The target was a Collinsella protein annotated as "Tat pathway signal sequence", possibly just one domain of it: MINRRQLFVLASGAVMFAGARRANAAQLTNAQKRLTLVTDMIVRNEAGVIVSSARSKDVLGAGNRKMAVGSINRNNDGAASLTRAATKNLVTVHRESDDSLPVLAKIEIVVEYSEDGQSIAIRSGKYSIIQTDPLVMYANAWYALMQKDKYVMNYFTESEASYETGWGPTPYDAEKDKWTCGSGMGATITDFINDSTYSFAIDCYIE

The starting design was a 70-residue minibinder: MARFQVIIDDAEKLLEIAKKIDKGISPFTRFQTIINSLVQESEDPEEFKEKVRKAFGGVDVPMEVVPIEE

The site lay mostly on the target's β-strands. The binder's first strand paired with the target backbone at Tyr151 and Met153, and its first helix began beside the target loop holding Asp149. Its second helix crossed a largely hydrophobic patch of target Trp142, Met146 and Tyr151, bordered by Arg44 and Asp203.

All structures and binding changes here came from a computational model that assessed predicted interfaces, and none was measured. Each mutant was made from, and compared with, the best design so far, called the reference.

## Mutant 1: position 12

Changing glutamate 12 to aspartate, early in the first helix, increased predicted affinity. Both side chains rested against target Asp149, but the longer glutamate also came close to target Asp177. Shortening it probably eased the repulsion between those negative charges. This mutant became the reference.

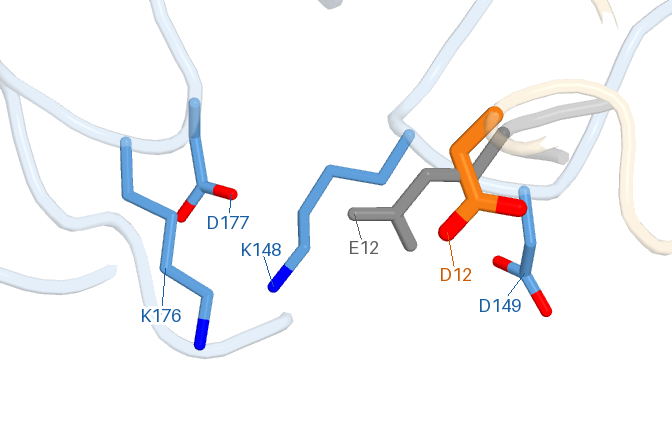
Glutamate 12 to aspartate near target Asp149 and Asp177, with the old side chain in gray, the new one in orange and target residues in blue. Only one of the repeated predictions is pictured each time, with dashes for its possible hydrogen bonds; the discussion ignores those that don't recur across predictions.

## Mutant 2: positions 12 and 28

With aspartate 12 to proline and phenylalanine 28 to leucine, predicted affinity was much lower. Pro12 still touched target Asp149. In the second helix, Leu28 kept most of the ring's neighbours but missed target Trp179 and Tyr205, while binder Ser26 and Gln32 lost their hydrogen bonds to target Tyr205 and Tyr151. Either proline's constrained backbone or leucine's branched shape could have been responsible.

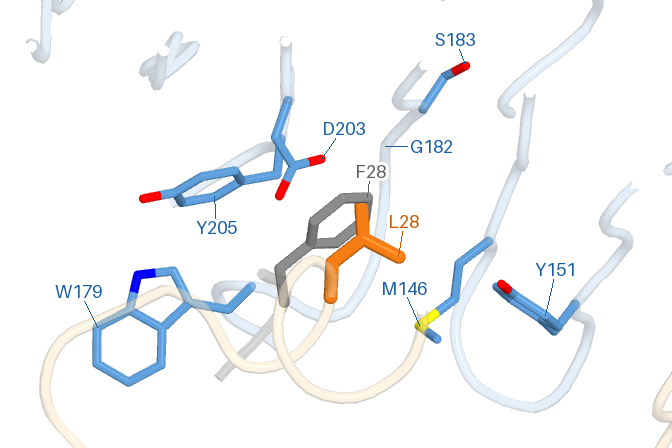
Phenylalanine 28 to leucine among target Met146, Trp179, Asp203 and Tyr205.

## Mutant 3: position 3

Arginine 3 to proline was predicted to weaken binding. From the binder's opening loop, arginine had reached target Asn140 and Tyr155, whereas proline touched only Tyr155. The shorter, stiffer residue may have been unable to span both.

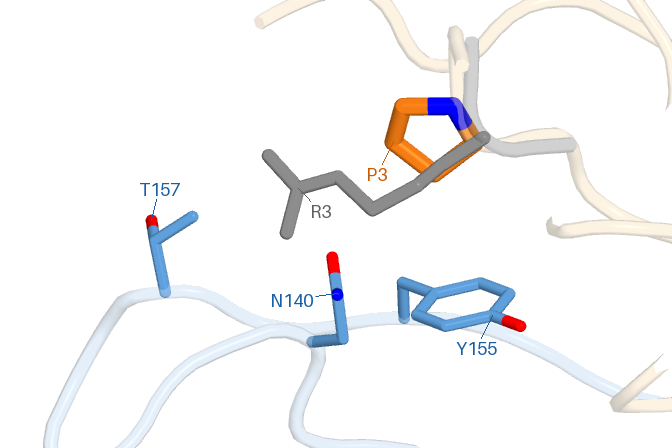
Arginine 3 to proline beside target Asn140 and Tyr155.

## Mutant 4: position 31

Predicted affinity decreased sharply with phenylalanine 31 to aspartate. The ring had projected from the second helix onto target Met146 and Tyr151, and without it the binder could not be placed reliably. A small charged group, costly to remove from water, was probably a poor match for this hydrophobic surface.

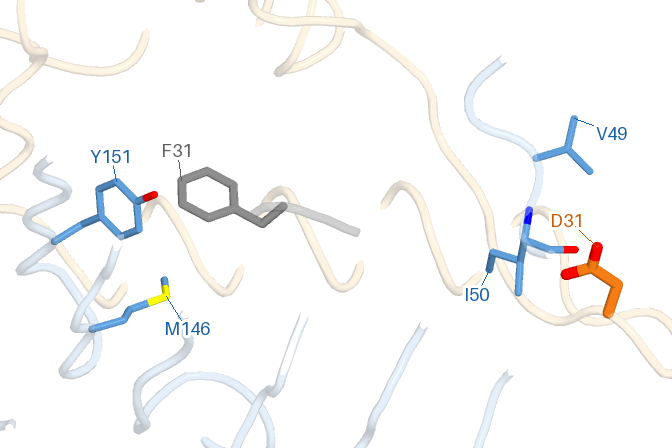
Phenylalanine 31 to aspartate, laid onto the reference pose, with target Met146 and Tyr151.

## Mutant 5: positions 15 and 32

Leucine 15 to glutamate and glutamine 32 to leucine were together expected to reduce affinity greatly. Binder Leu15 had rested on target Met146 and Thr180, while Gln32 touched target Trp142 and hydrogen-bonded to Tyr151. The pair put a charge at a nonpolar contact and removed a hydrogen-bonding group. Either could have hurt, but the modelled complex was too uncertain to show new contacts.

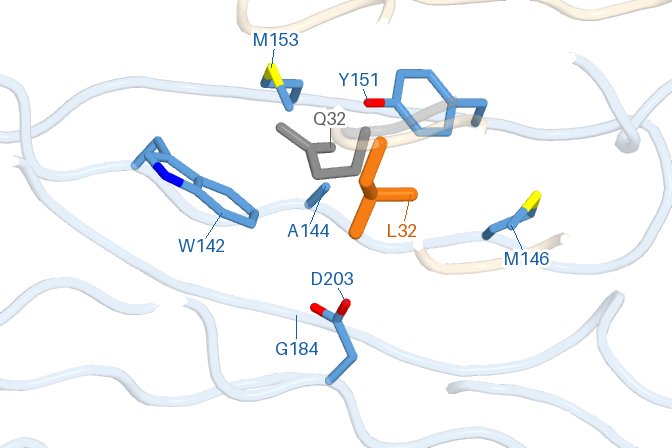
Glutamine 32 to leucine near target Trp142, Tyr151 and Met153.

## Mutant 6: positions 12 and 32

Combining aspartate 12 to serine with glutamine 32 to alanine left predicted affinity far lower. Ser12 only grazed target Asp149, and binder Asp10 lost its backbone hydrogen bond to that residue. Ala32 still met target Trp142 but could not hydrogen-bond to Tyr151. With both regions loosened, neither replacement could be blamed alone.

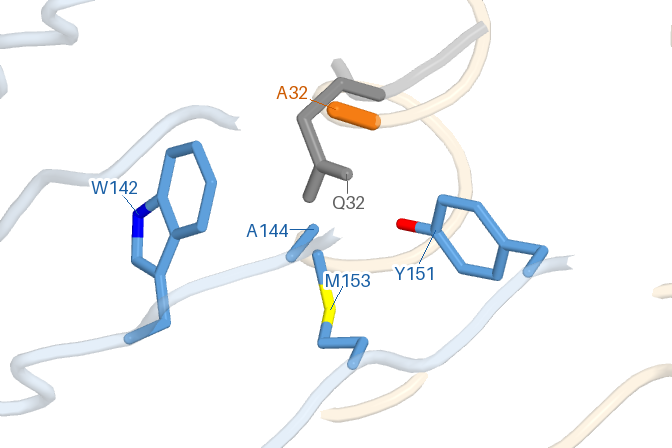
Glutamine 32 to alanine beside target Trp142 and Tyr151.

## Mutant 7: position 28

Phenylalanine 28 to alanine left predicted affinity about the same. Alanine stayed in contact with target Trp179 and Tyr205 but gave up Met146, Gly182, Ser183 and Asp203. New contacts from binder Ser26 to target Trp179 and from binder Gln32 to target Tyr151 may have compensated. Despite its broad footprint, the ring appeared dispensable, though the reference kept it.

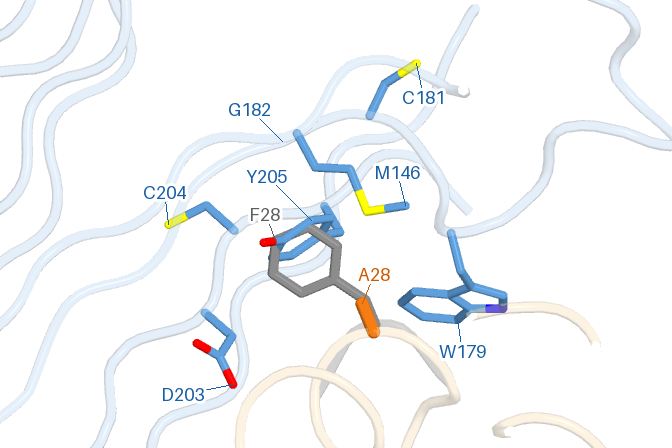
Phenylalanine 28 to alanine with target Met146, Trp179 and Tyr205.

## Mutant 8: positions 11 and 27

Alanine 11 to arginine, paired with proline 27 to aspartate, was predicted to weaken binding severely. Binder Ala11 had sat against target Asp149, sharing a backbone hydrogen bond, and Pro27 had leaned on target Trp179. No dependable arrangement emerged for the mutant. Added bulk early in the first helix and a charge replacing proline's nonpolar ring in the second were both plausible causes.

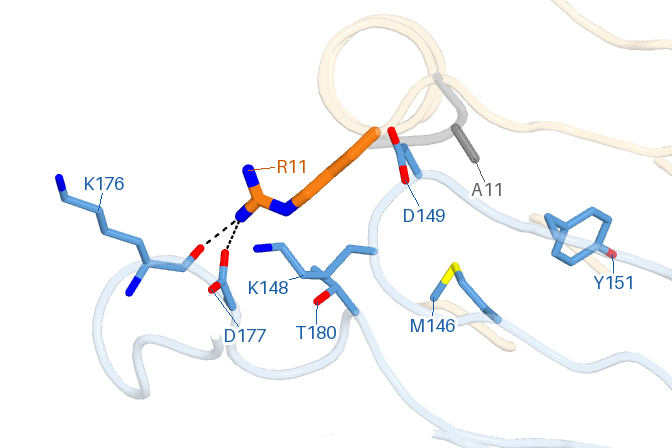
Alanine 11 to arginine near target Lys148, Asp149 and Thr180.

## Mutant 9: positions 3 and 29

Predicted affinity was much lower after arginine 3 to methionine and threonine 29 to arginine. Met3 preserved the contacts with target Asn140 and Tyr155. In the second helix, Arg29 still touched target Ile42 but lacked threonine's hydrogen bond to Asp203, and binder Phe28 lost contact with target Trp179 and Tyr205. That made position 29 the likelier cause, without isolating it.

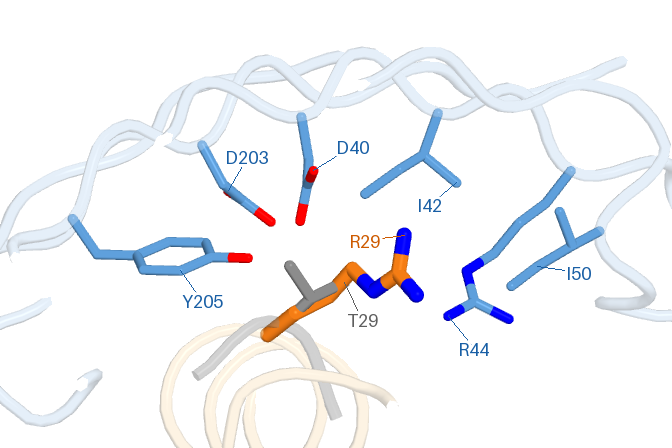
Threonine 29 to arginine among target Ile42, Asp203 and Tyr205.

## Mutant 10: position 29

On its own, threonine 29 to lysine decreased predicted affinity steeply. Lysine formed salt bridges with target Asp40 and Asp203, but also approached the positive Arg55. The binder shifted and lost contacts with target Trp179, Thr180 and Tyr205. The salt bridges apparently could not repay the cost of fitting a long, charged chain where a compact threonine had sat.

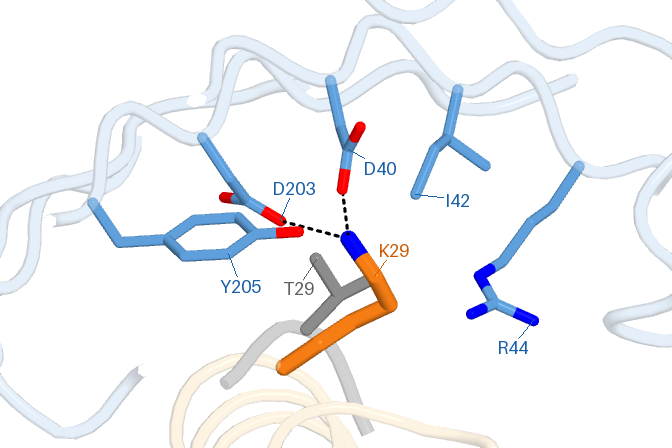
Threonine 29 to lysine beside target Asp40, Ile42 and Asp203.

## Mutant 11: position 28

Phenylalanine 28 to aspartate was expected to reduce affinity drastically. The binder's placement became uncertain, leaving no new contacts to read. Since alanine had been tolerated, losing the ring was an unlikely explanation. More probably, a negative charge was unwelcome beside target Asp203 and the hydrophobic Met146 and Trp179.

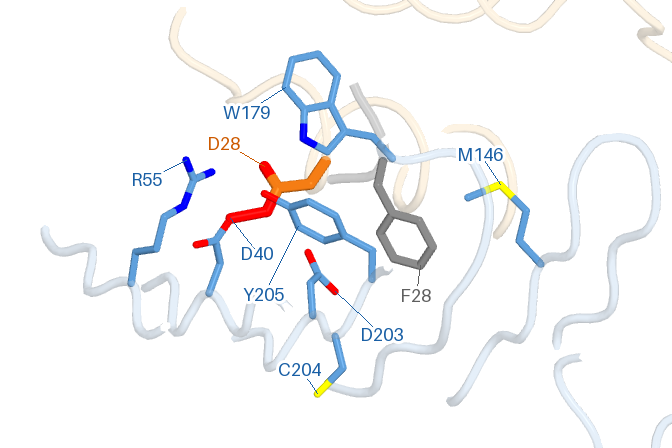
Phenylalanine 28 to aspartate near target Met146, Trp179 and Asp203.

## Mutant 12: position 31

With phenylalanine 31 to serine, predicted affinity was far lower. Serine scarcely reached target Met146 and Tyr151, and binder Asp12, Ser26 and Phe28 also lost contacts. Because serine is neutral, this suggested that position 31 needed hydrophobic bulk, and that charge was not aspartate's only problem there.

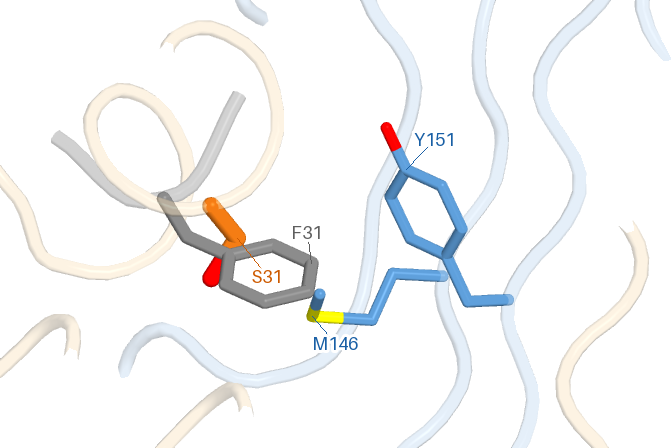
Phenylalanine 31 to serine with target Met146 and Tyr151.

## Mutant 13: positions 5 and 36

Glutamine 5 to asparagine and asparagine 36 to valine were together predicted to strengthen binding. On the binder's strand, glutamine had simply touched target Asn154. The shorter Asn5 added hydrogen bonds to that residue and to the backbone of target Tyr155.

In the second helix, Val36 gave up a hydrogen bond to target Tyr155 but stayed against Trp142 and Met153, natural partners for a nonpolar side chain. The gain could have come from either position or both. Both replacements joined Asp12 in the new reference.

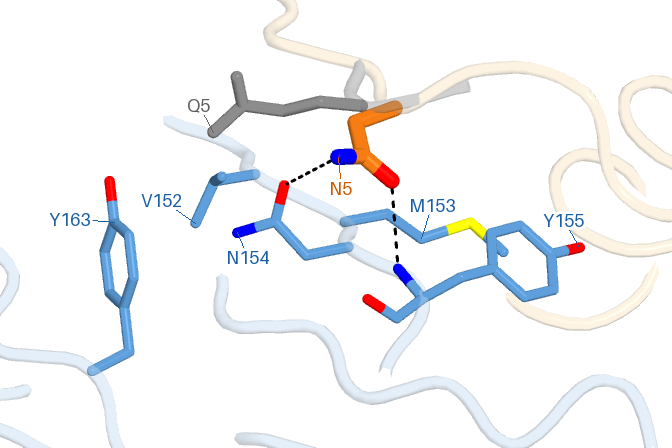
Glutamine 5 to asparagine beside target Asn154 and Tyr155.

## Mutant 14: positions 5 and 11

Predicted affinity decreased greatly with asparagine 5 to glycine and alanine 11 to serine. The complex could not be modelled with confidence. Glycine removed the side chain that bonded to target Asn154 and Tyr155, and its flexibility may have loosened the strand. Serine's hydroxyl might also have disturbed the backbone pairing with target Asp149.

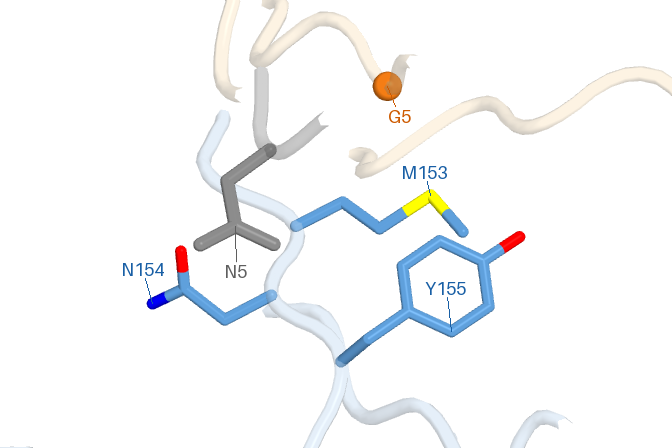
Asparagine 5 to glycine, laid onto the reference pose, with target Met153, Asn154 and Tyr155.

## Mutant 15: positions 11 and 15

Alanine 11 to arginine plus leucine 15 to tyrosine gave much lower predicted affinity. Arg11 kept its backbone bond to target Asp149, touched Met146 and Tyr151, and hydrogen-bonded to the backbones of Lys148 and Thr180. Tyr15 traded target Met146 for contact and a hydrogen bond with Trp179. Meanwhile, binder Asp12 lost its hold on target Lys148, as did binder Lys19 on target Trp179. The larger residues may have crowded the first helix, but the contacts did not clearly explain so large a drop.

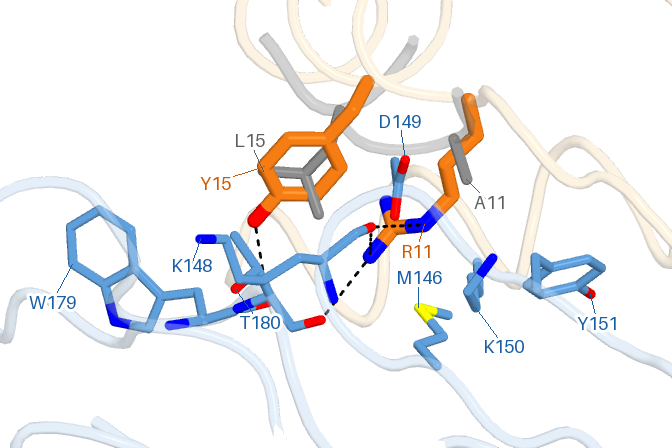
Alanine 11 to arginine and leucine 15 to tyrosine among target Met146, Lys148, Asp149, Trp179 and Thr180.

## Mutant 16: position 32

Glutamine 32 to leucine, this time alone, was predicted to weaken binding substantially. Leucine still lay against target Trp142 and Tyr151 and also reached Ala144, but the hydrogen bond to Tyr151 vanished, and binder Phe28 lost touch with target Met146. Extra nonpolar contact seemed no substitute for that bond, consistent with both earlier mutants that replaced Gln32.

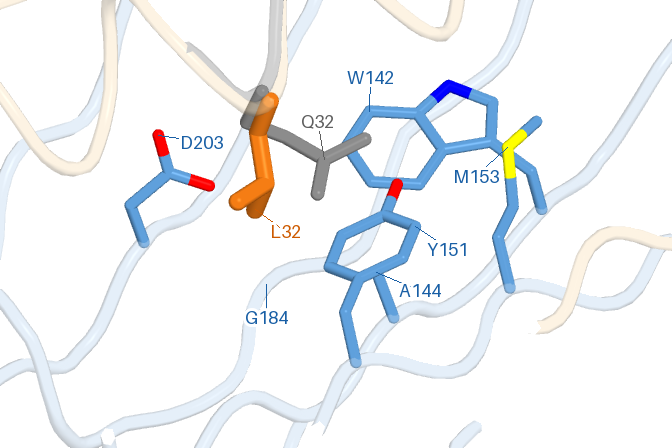
Glutamine 32 to leucine with target Trp142, Ala144 and Tyr151.

## Mutant 17: positions 15 and 37

After leucine 15 to isoleucine and serine 37 to aspartate, predicted affinity was essentially unchanged. Ile15 kept target Met146 but lost Thr180. In the second helix, where Ser37 had made no consistent contact, Asp37 formed a salt bridge with target Arg44, while binder Thr33 lost its hydrogen bond to the same arginine. Gains and losses may have cancelled, and neither replacement was kept.

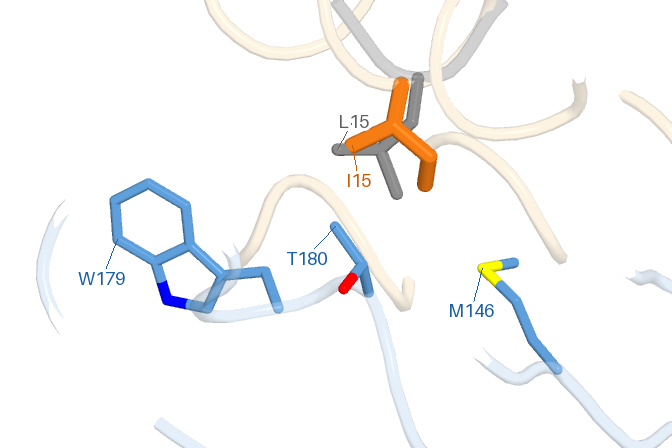
Leucine 15 to isoleucine near target Met146, Trp179 and Thr180.

## The final design

Mutant 13 was the best design overall: MARFNVIIDDADKLLEIAKKIDKGISPFTRFQTIIVSLVQESEDPEEFKEKVRKAFGGVDVPMEVVPIEE

It carried glutamine 5 to asparagine, glutamate 12 to aspartate and asparagine 36 to valine, and its predicted affinity was far higher than the starting design's. Its interface was modelled with confidence.

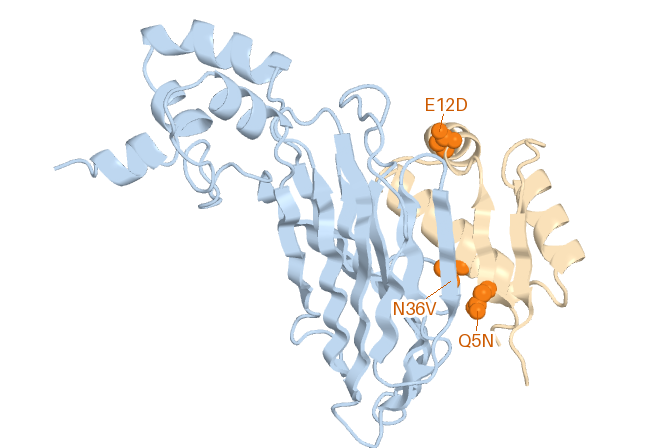
The final complex, with the target in pale blue, the binder in pale orange and side chains that differ from the start as orange spheres.

## What this target wants

The predictions favored a binder that paired its backbone with target residues 148 to 153 and laid a helix across the adjoining hydrophobic surface. Single replacements pointed most clearly to three positions on that helix. Binder position 31 called for a large hydrophobic side chain such as phenylalanine against target Met146 and Tyr151. Position 32 did best with glutamine, hydrogen-bonded to target Tyr151, and position 29 with a compact threonine, bonded to target Asp203.

Around that core, the predictions favored aspartate over glutamate at binder position 12, probably to stay clear of target Asp177. They also favored a short amide at position 5 with a small hydrophobic residue at 36, though these were only tested together. Evidence for keeping position 11 small and position 15 aliphatic likewise came only from paired replacements.

The binder replacements to avoid were aspartate or serine at 31, leucine at 32, long positive side chains at 29 and, less severely, proline at 3. Position 28 accepted phenylalanine or alanine, but not aspartate. Added contacts alone were a poor guide: the predictions favored modest changes that suited the local chemistry and left the core of the interface in place.